Client: The target is [Ribosomal protein bS18]-alanine N-acetyltransferase from Erysipelotrichales.

Target sequence: MLIRKMELEDIDAVVAMEHELFTSPWSKEDLVYEITKNTFSTILVLEIEKEIVGYIGMWNLGDQTQITTLGVAKKHQGHGYSKVLMNKCIEISSYLGYDNINLEVRVSNQRAINLYQSCGFKIVAVRKDYYQDTHEDAYLMIREMEEKSCH

Starting minibinder: MEINTEKIEKMFEKMTDEELDQLLEELLELYSYEAPKRKNPGLVYIIKKYIEFLREYIRKRRAQNN

The two are predicted to dock like this:
């Protein structure tokens, strides 16, 4: 089991998983931009026996991490790989000394909400009519990092 | 969702004027890429907040250095 930064040769595998998993997947152009141009972005892949089984994208913004995408290939689901990737994101954000990790998720996506809650995320707001494809609301979820200083 | 201006300002204090200008350029480029797509309004909002804060910081710092 290896967690590493996504590289250009991983593009086709990740694009395929995005289309498998999401109704509004990131394009190949978006992923290329994220790994070659967006200096705030890190995308990590989970590699098992030279196969990419999952990925997590994040923006690290100096004080907070925003999770941008999280996917595990359908044939590899049910083995806790999403939680492995989430824990790595938490580890990085903690190492950087950030205040929180945050994300948006469809209110209908109970499986993802349960995962994030198991990782210490809490629903803190509803963003009305957030998703352009379905006009579905999003939950804003935040994981506060452990106490860093007293003020 | 808000930015931690105290923490971010401490980061800026350690940067040169050239590094601050480069950071602003990178934020503006990201904003230009993401805003027209209308896929990530929360992310666009927070980037805009960072841009606004950084611009004001640069303006104040250069006024103090004159």
């Amino acid at each position: 089991m290896l967690i590493r930064k996504m590289e250009l040769e991983d593009i086709d595998a990740v694009v395929a998983m995005e289309h498998e998993l999401f109704t509004s997947p990131w394009s190949k152009e978006d992923l290329v931009y994220e790994i070659t141009k967006n200096t705030f972005s890190t995308i990590l892949v989970l590699e098992i026996e030279k196969e990419i089984v999952g990925y997590i994208g994040m923006w690290n913004l100096g004080d907070q991490t925003q999770i941008t995408t999280l996917g595990v290939a359908k044939k590899h689901q049910g083995h806790g790989y999403s939680k492995v990737l989430m824990n790595k994101c938490i580890e990085i954000s903690s190492y950087l000394g950030y205040d929180n990790i945050n994300l948006e998720v469809r209110v209908s996506n109970q499986r993802a909400i349960n995962l994030y809650q198991s990782c210490g995320f809490k629903i803190v707001a509803v963003r009305k009519d957030y998703y352009q494809d379905t006009h579905e609301d999003a939950y804003l979820m935040i994981r506060e990092m452990e106490e860093k200083s007293c003020h | 969702m808000e930015i931690n201006t105290e923490k971010i300002e401490k980061m800026f204090e350690k940067m040169t004027d050239e590094e601050l200008d480069q950071l602003l350029e990178e934020l503006l480029e990201l904003y230009s890429y993401e805003a027209p797509k209308r896929k990530n309004p929360g992310l666009v909002y927070i980037i805009k907040k960072y841009i606004e804060f950084l611009r004001e910081y640069i303006r104040k710092r250069r006024a103090q250095n004159n």

Consultant: Every structure and every change in binding here is computed, not measured in a lab.

Client: Does E34R undermine what the starting design already does well?

Consultant: Yes, it is predicted to. Binder E34, in helix 2, lies against target W59 and near the like-charged target E34. Arginine trades these for a salt bridge to target E29 and contact with target Y33, while binder Y33 loses its hold on target D30 and Y33. The disturbance may outweigh the charge relief. The start remains the working design.

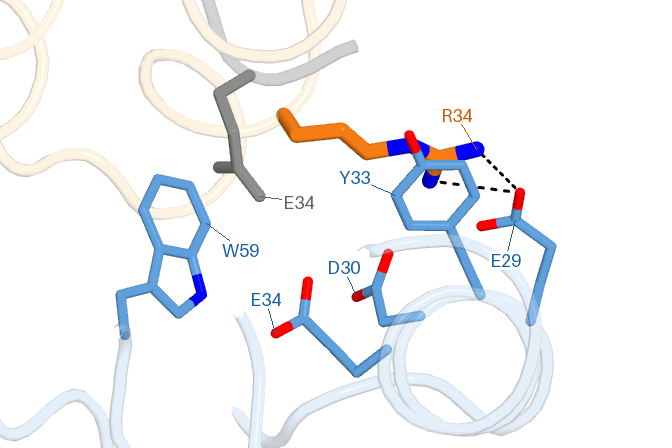
E34R near target E29, Y33, E34 and W59, with the old side chain gray, the new one orange and target residues blue. Each close-up shows one of several predicted models, with close polar atoms joined by dashes; the discussion ignores those that don't recur across predictions.

Client: Would E34L with I46W be a step backward?

Consultant: Yes, predicted binding worsens sharply. L34 keeps the contact with target W59. In helix 3, I46 only grazes the target, whereas tryptophan presses against target L61 and Q64. Binder E2 and N4 lose contacts with target Q64, D63 and D99, so the bulky ring may displace the N-terminal loop, though neither substitution is tested alone.

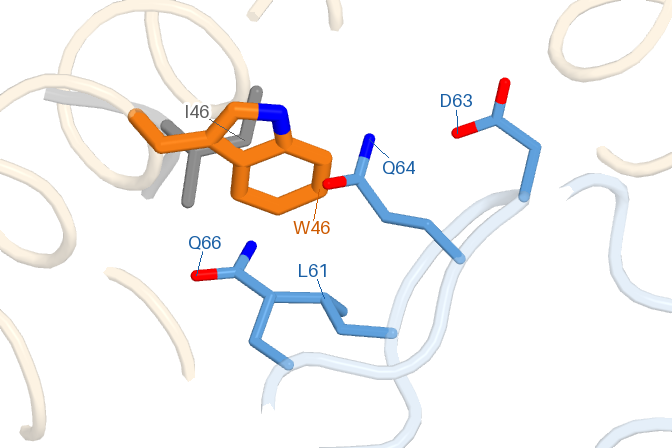
I46W beside target L61, D63, Q64 and Q66.

Client: Were the binder to carry N4G and Y33E, how would it fare?

Consultant: Likely far worse, and the prediction cannot place this mutant reliably. Binder N4 normally hydrogen-bonds to target D63 and D99, and binder Y33 to target D30. Glycine removes a side chain, and glutamate would bring negative charge toward an aspartate. Either could be responsible.

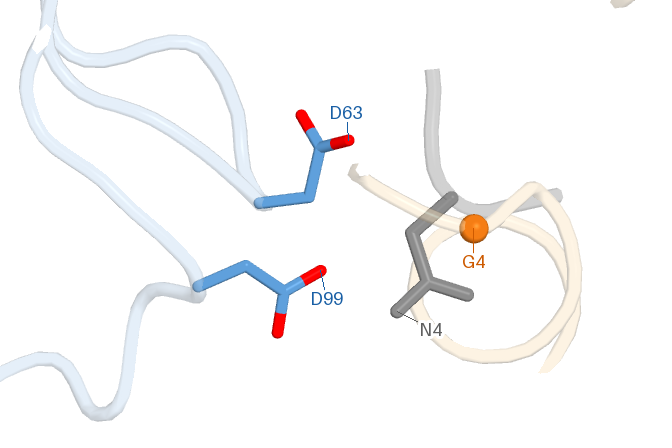
N4G near target D63 and D99, with the mutant laid onto the earlier design's pose.

Client: What happens to binding if we go with L27I and Y50H?

Consultant: It is predicted to weaken. Isoleucine in helix 2 still meets target F40, and histidine in helix 3 keeps tyrosine's hydrogen bonds to target D63 and the L61 backbone. Binder I8 slips off target G62, but the contacts explain little.

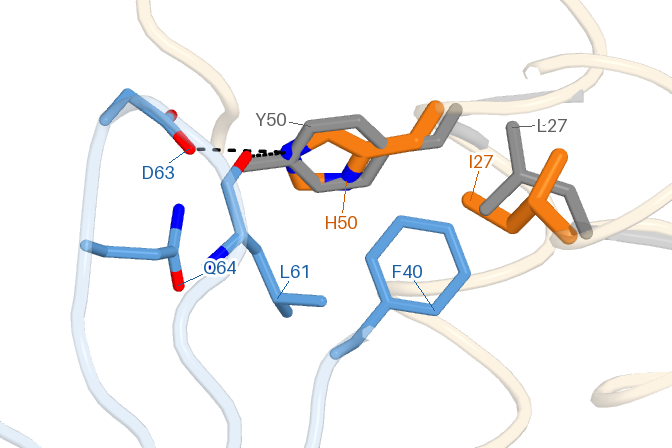
Y50H and L27I with target F40, L61, D63 and Q64.

Client: Do K37R and I46V undermine the working design?

Consultant: Yes, predicted binding drops. Arginine preserves lysine's salt bridge to target D30, and valine, like isoleucine, only skims target L61, Q64 and Q66. Binder E26 and L30 lose their packing with target T39 and N38, perhaps because helix 2 shifts.

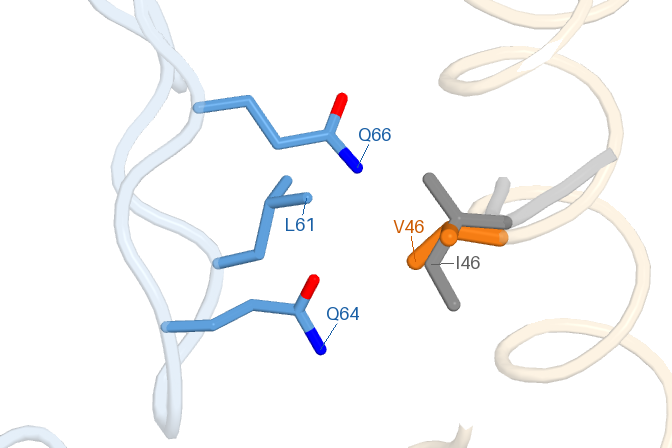
I46V near target L61, Q64 and Q66.

Client: Would L30H with G42A set the binder back?

Consultant: Yes, a long way in the prediction. Binder L30 nestles among target N38, F40 and W59. Histidine keeps those neighbors and hydrogen-bonds to target Y33, while A42 reaches target E104 and Y130 more firmly than glycine did. Binder E26, however, loses packing with target T39 and F40. A polar ring may suit this aromatic patch poorly, but the alanine could also be at fault.

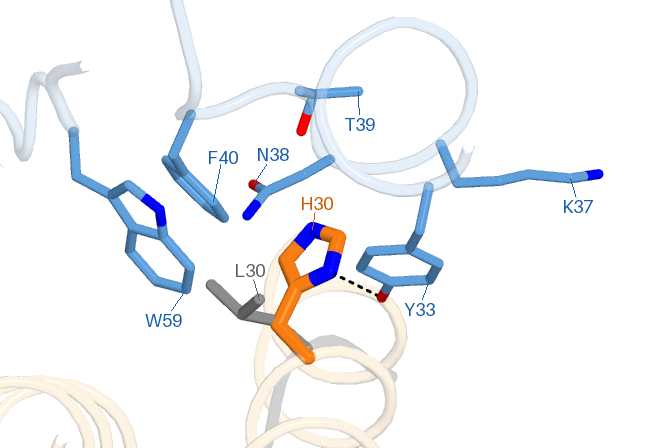
L30H among target Y33, N38, F40 and W59.

Client: How would a mutant with E29F and P41F compare with the working design?

Consultant: It is predicted to bind worse. F29 rests on target Y33, which glutamate hardly reached, but binder Y33 loses its contacts with that residue and target D30. At the start of helix 3, F41 replaces proline's packing against target Y130 with a backbone hydrogen bond. The new ring at 29 may be competing with the binder's own tyrosine.

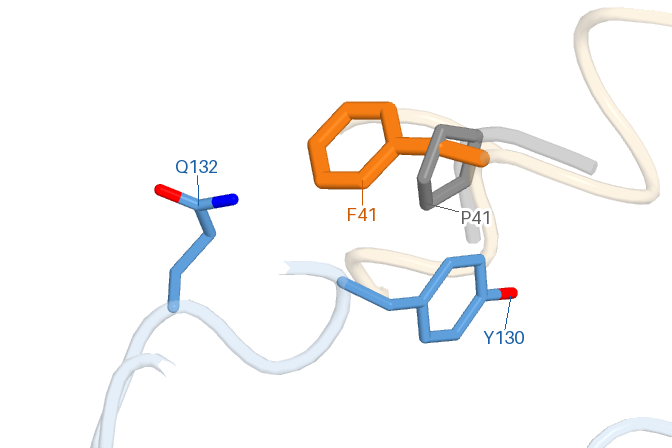
P41F beside target Y130 and Q132.

Client: And what happens with L43H?

Consultant: Predicted binding improves. Leucine, in helix 3, lies against target W59 and Q66. Histidine keeps both, reaches target T68, and hydrogen-bonds to target E104 and the I67 backbone. Binder K39 also gains contacts with target S24 and W26. This spot apparently offers polar partners that leucine cannot use. The mutant becomes the working design.

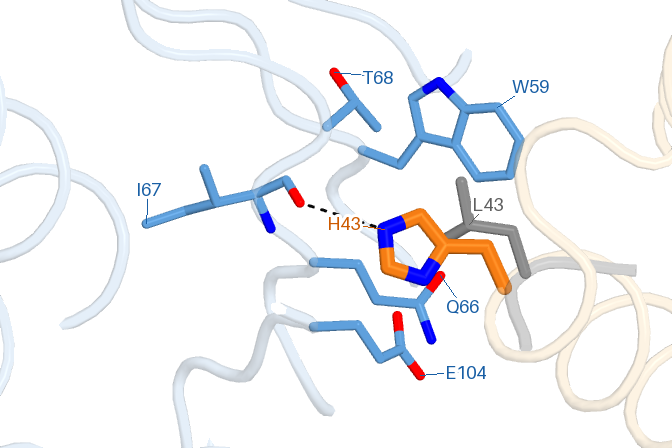
L43H with target W59, Q66, I67, T68 and E104.

Client: Does H43Q undermine what that design does well?

Consultant: No, it is predicted to keep pace. Glutamine gives up target T68 and E104 but retains W59, Q66 and the hydrogen bond to the I67 backbone. That shared bond may be what sets both residues above leucine. H43 stays.

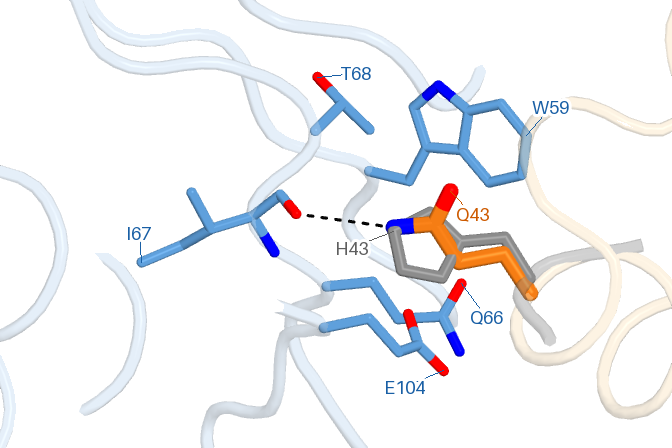
H43Q with target W59, Q66, I67, T68 and E104.

Client: Would N4H with I46L be a step backward?

Consultant: Yes, a large predicted one. H4 still hydrogen-bonds to target D63 and D99, though no longer through its own backbone, and L46 meets target Q66 as isoleucine did. Elsewhere, binder H43 loses its bond to target I67, and binder M1 and I47 leave target I142 and L61. Those losses may matter, but cannot be pinned on one substitution.

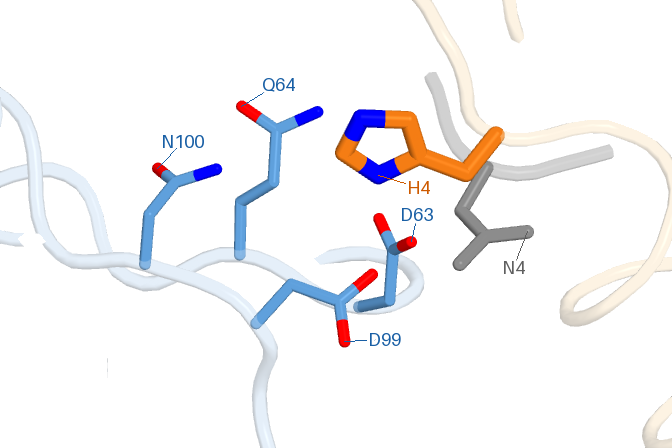
N4H beside target D63, Q64, D99 and N100.

Client: Were the binder to carry I3K and E29L, how would it do?

Consultant: Likely much worse, by the prediction. Binder I3 only brushes target D63 and Q64, and lysine makes no lasting contact. L29 stays as marginal to target Y33 as glutamate was. Binder E2 and N4 lose their backbone hydrogen bonds to target Q64 and D63, which suggests an unsettled N-terminal loop.

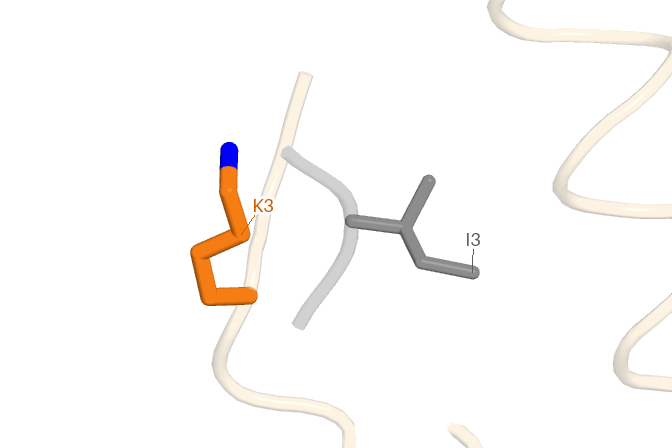
I3K, with the old binder laid onto the new pose and no target residue close enough to draw.

Client: What happens if we go with I3A alone?

Consultant: Predicted binding gets much weaker. Alanine brushes the same target residues, yet binder E2 loses its bond to target Q64, and binder K7 and I8 lose packing with target D63 and G62. I infer that isoleucine's hydrophobic bulk braces this end of the binder, which would also fit the lysine result.

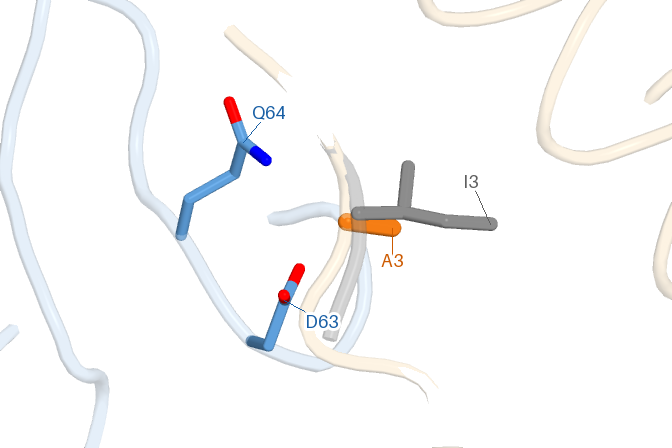
I3A near target D63 and Q64.

Client: Does E29A undermine the working design?

Consultant: No, predicted binding holds level. Both side chains sit at the fringe of target Y33, and no other contact changes. The glutamate seems to contribute little, but with nothing gained, it stays.

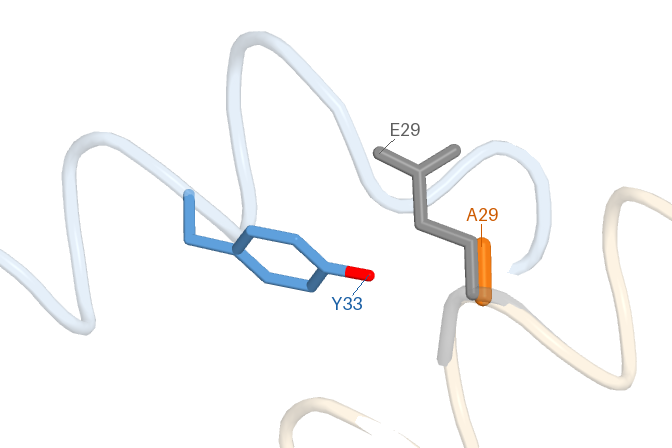
E29A near target Y33.

Client: Would I8L with N40L be a step backward?

Consultant: No, a predicted step forward. L8, in helix 1, covers target G62 and D63 as isoleucine did. N40, in the loop before helix 3, scarcely reaches target W26 and Y130, whereas leucine settles against target W59 and T68. That new hydrophobic contact is a plausible cause, though the substitutions are not separated. Both join H43 in the working design.

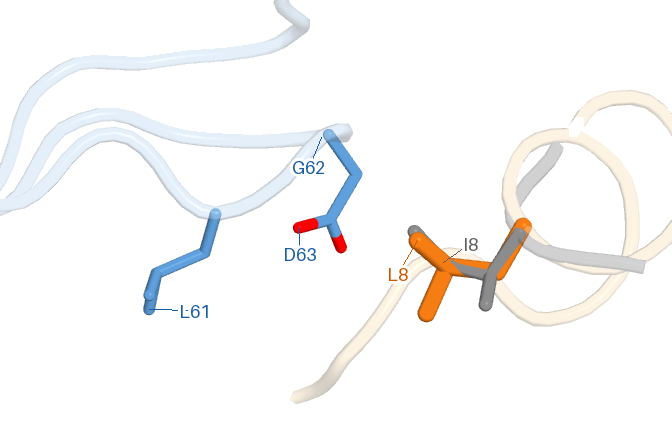
I8L beside target L61, G62 and D63.

Client: How would the binder fare with L8H and L30K?

Consultant: Likely far worse, with no trustworthy binding position predicted. Binder L8 loses its nonpolar character beside target G62 and D63, and a charge replaces binder L30 amid target Y33, N38, F40 and W59. As with L30H, a polar residue at 30 accompanies a steep decline, but again a second substitution clouds the cause.

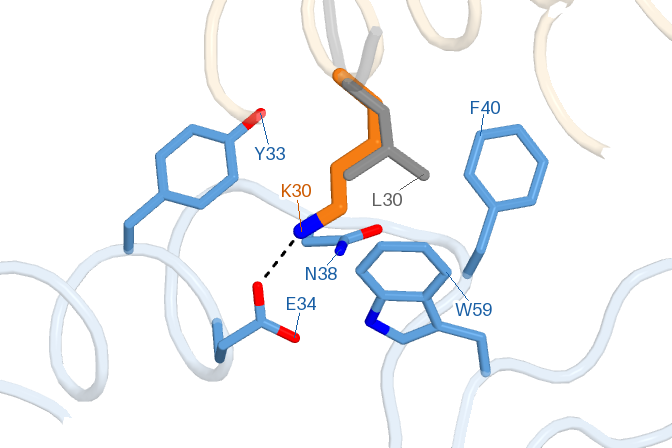
L30K with target Y33, E34, N38, F40 and W59.

Client: What happens to binding with E34W?

Consultant: It is predicted to stay roughly unchanged. Tryptophan removes the repulsion from target E34, hydrogen-bonds to it, keeps target W59 and reaches target W26 and D30. Meanwhile binder K39 lets go of target S24 and W26, and binder L8 of target G62. Gains and losses may cancel, and binder E34 stays.

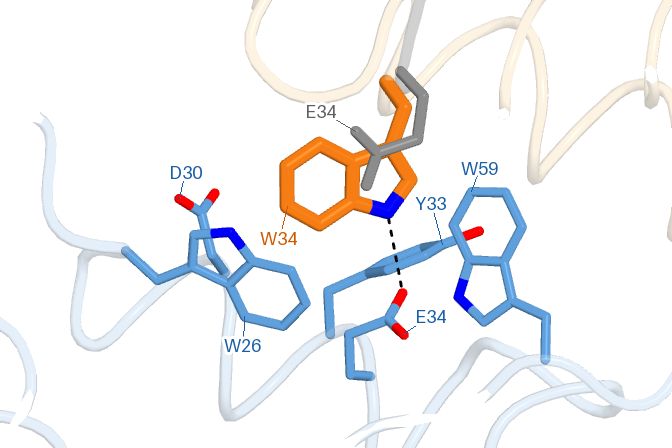
E34W among target W26, D30, E34 and W59.

Client: Does P41K undermine anything the working design does well?

Consultant: Overall, no, it keeps pace in the prediction. Lysine lies against target Y130 as proline did and adds hydrogen bonding, while binder G42 loses its bond there and binder K39 its contacts with target S24 and W26. Proline appears replaceable, but is retained.

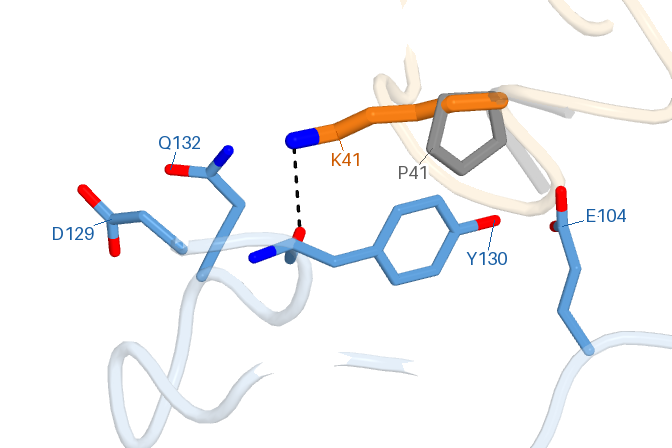
P41K near target E104, D129, Y130 and Q132.

Client: Would E2R be a step backward?

Consultant: No, the prediction is more like standing still. Binder residue 2 bonds to target Q64 through its backbone either way, which probably explains why reversing the charge matters so little. E2 is kept.

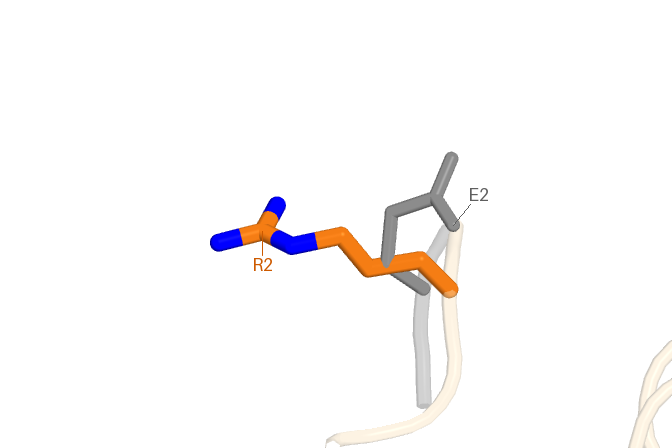
E2R, with no target residue close enough to draw.

Client: Were the binder to carry E26Q and Y50W, how would it compare?

Consultant: Likely worse in predicted binding. Q26 keeps glutamate's contacts with target T39 and F40, and W50 keeps tyrosine's packing and hydrogen bond at target L61. Only binder L8's contact with target G62 disappears, so the reason is unclear.

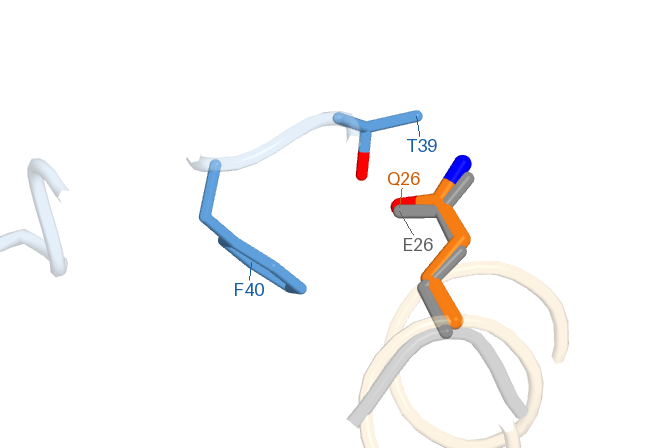
E26Q beside target T39 and F40.

Client: Which design comes out best overall?

Consultant: The one carrying I8L, N40L and L43H. It is predicted to bind far better than the start, with a confidently modelled interface.

Final sequence: MEINTEKLEKMFEKMTDEELDQLLEELLELYSYEAPKRKLPGHVYIIKKYIEFLREYIRKRRAQNN

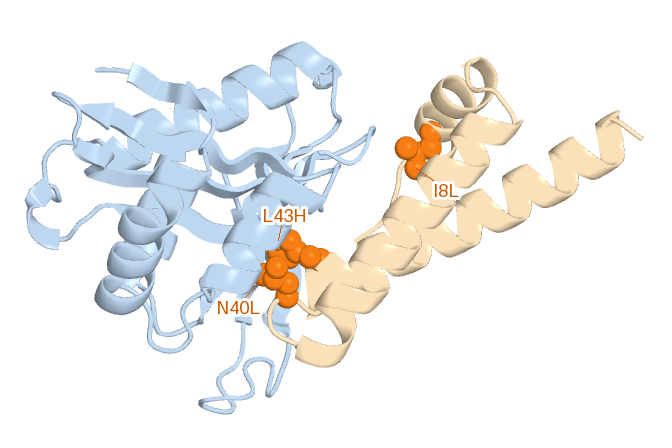
The final complex, with the target pale blue, the binder pale orange and side chains that differ from the start as orange spheres.

Client: What does this target want from a binder?

Consultant: The predictions favor hydrophobic cover for target F40 and W59, supplied by binder L23, L27, L30, L40 and I47. At binder position 43, they favor histidine or glutamine, which can lie against target W59 while hydrogen-bonding to the I67 backbone.

They also favor an undisturbed N-terminus: isoleucine at 3 as an apparent brace, N4 and K7 facing target D63 and D99, and leucine at 8 against target G62. Around the rim, the best design keeps binder Y33 and K37 bonded to target D30, E26 to target T39, and Y50 to target L61.

Binder positions 2, 29, 34 and 41 each tolerate a substitution, but not necessarily any residue. Avoid alanine at 3 and arginine at 34. Be wary of polar residues at 30 and of changes at 4, 46 and 50, although that evidence comes from paired substitutions. Above all, an added contact is no guarantee of better predicted binding when established ones are lost elsewhere.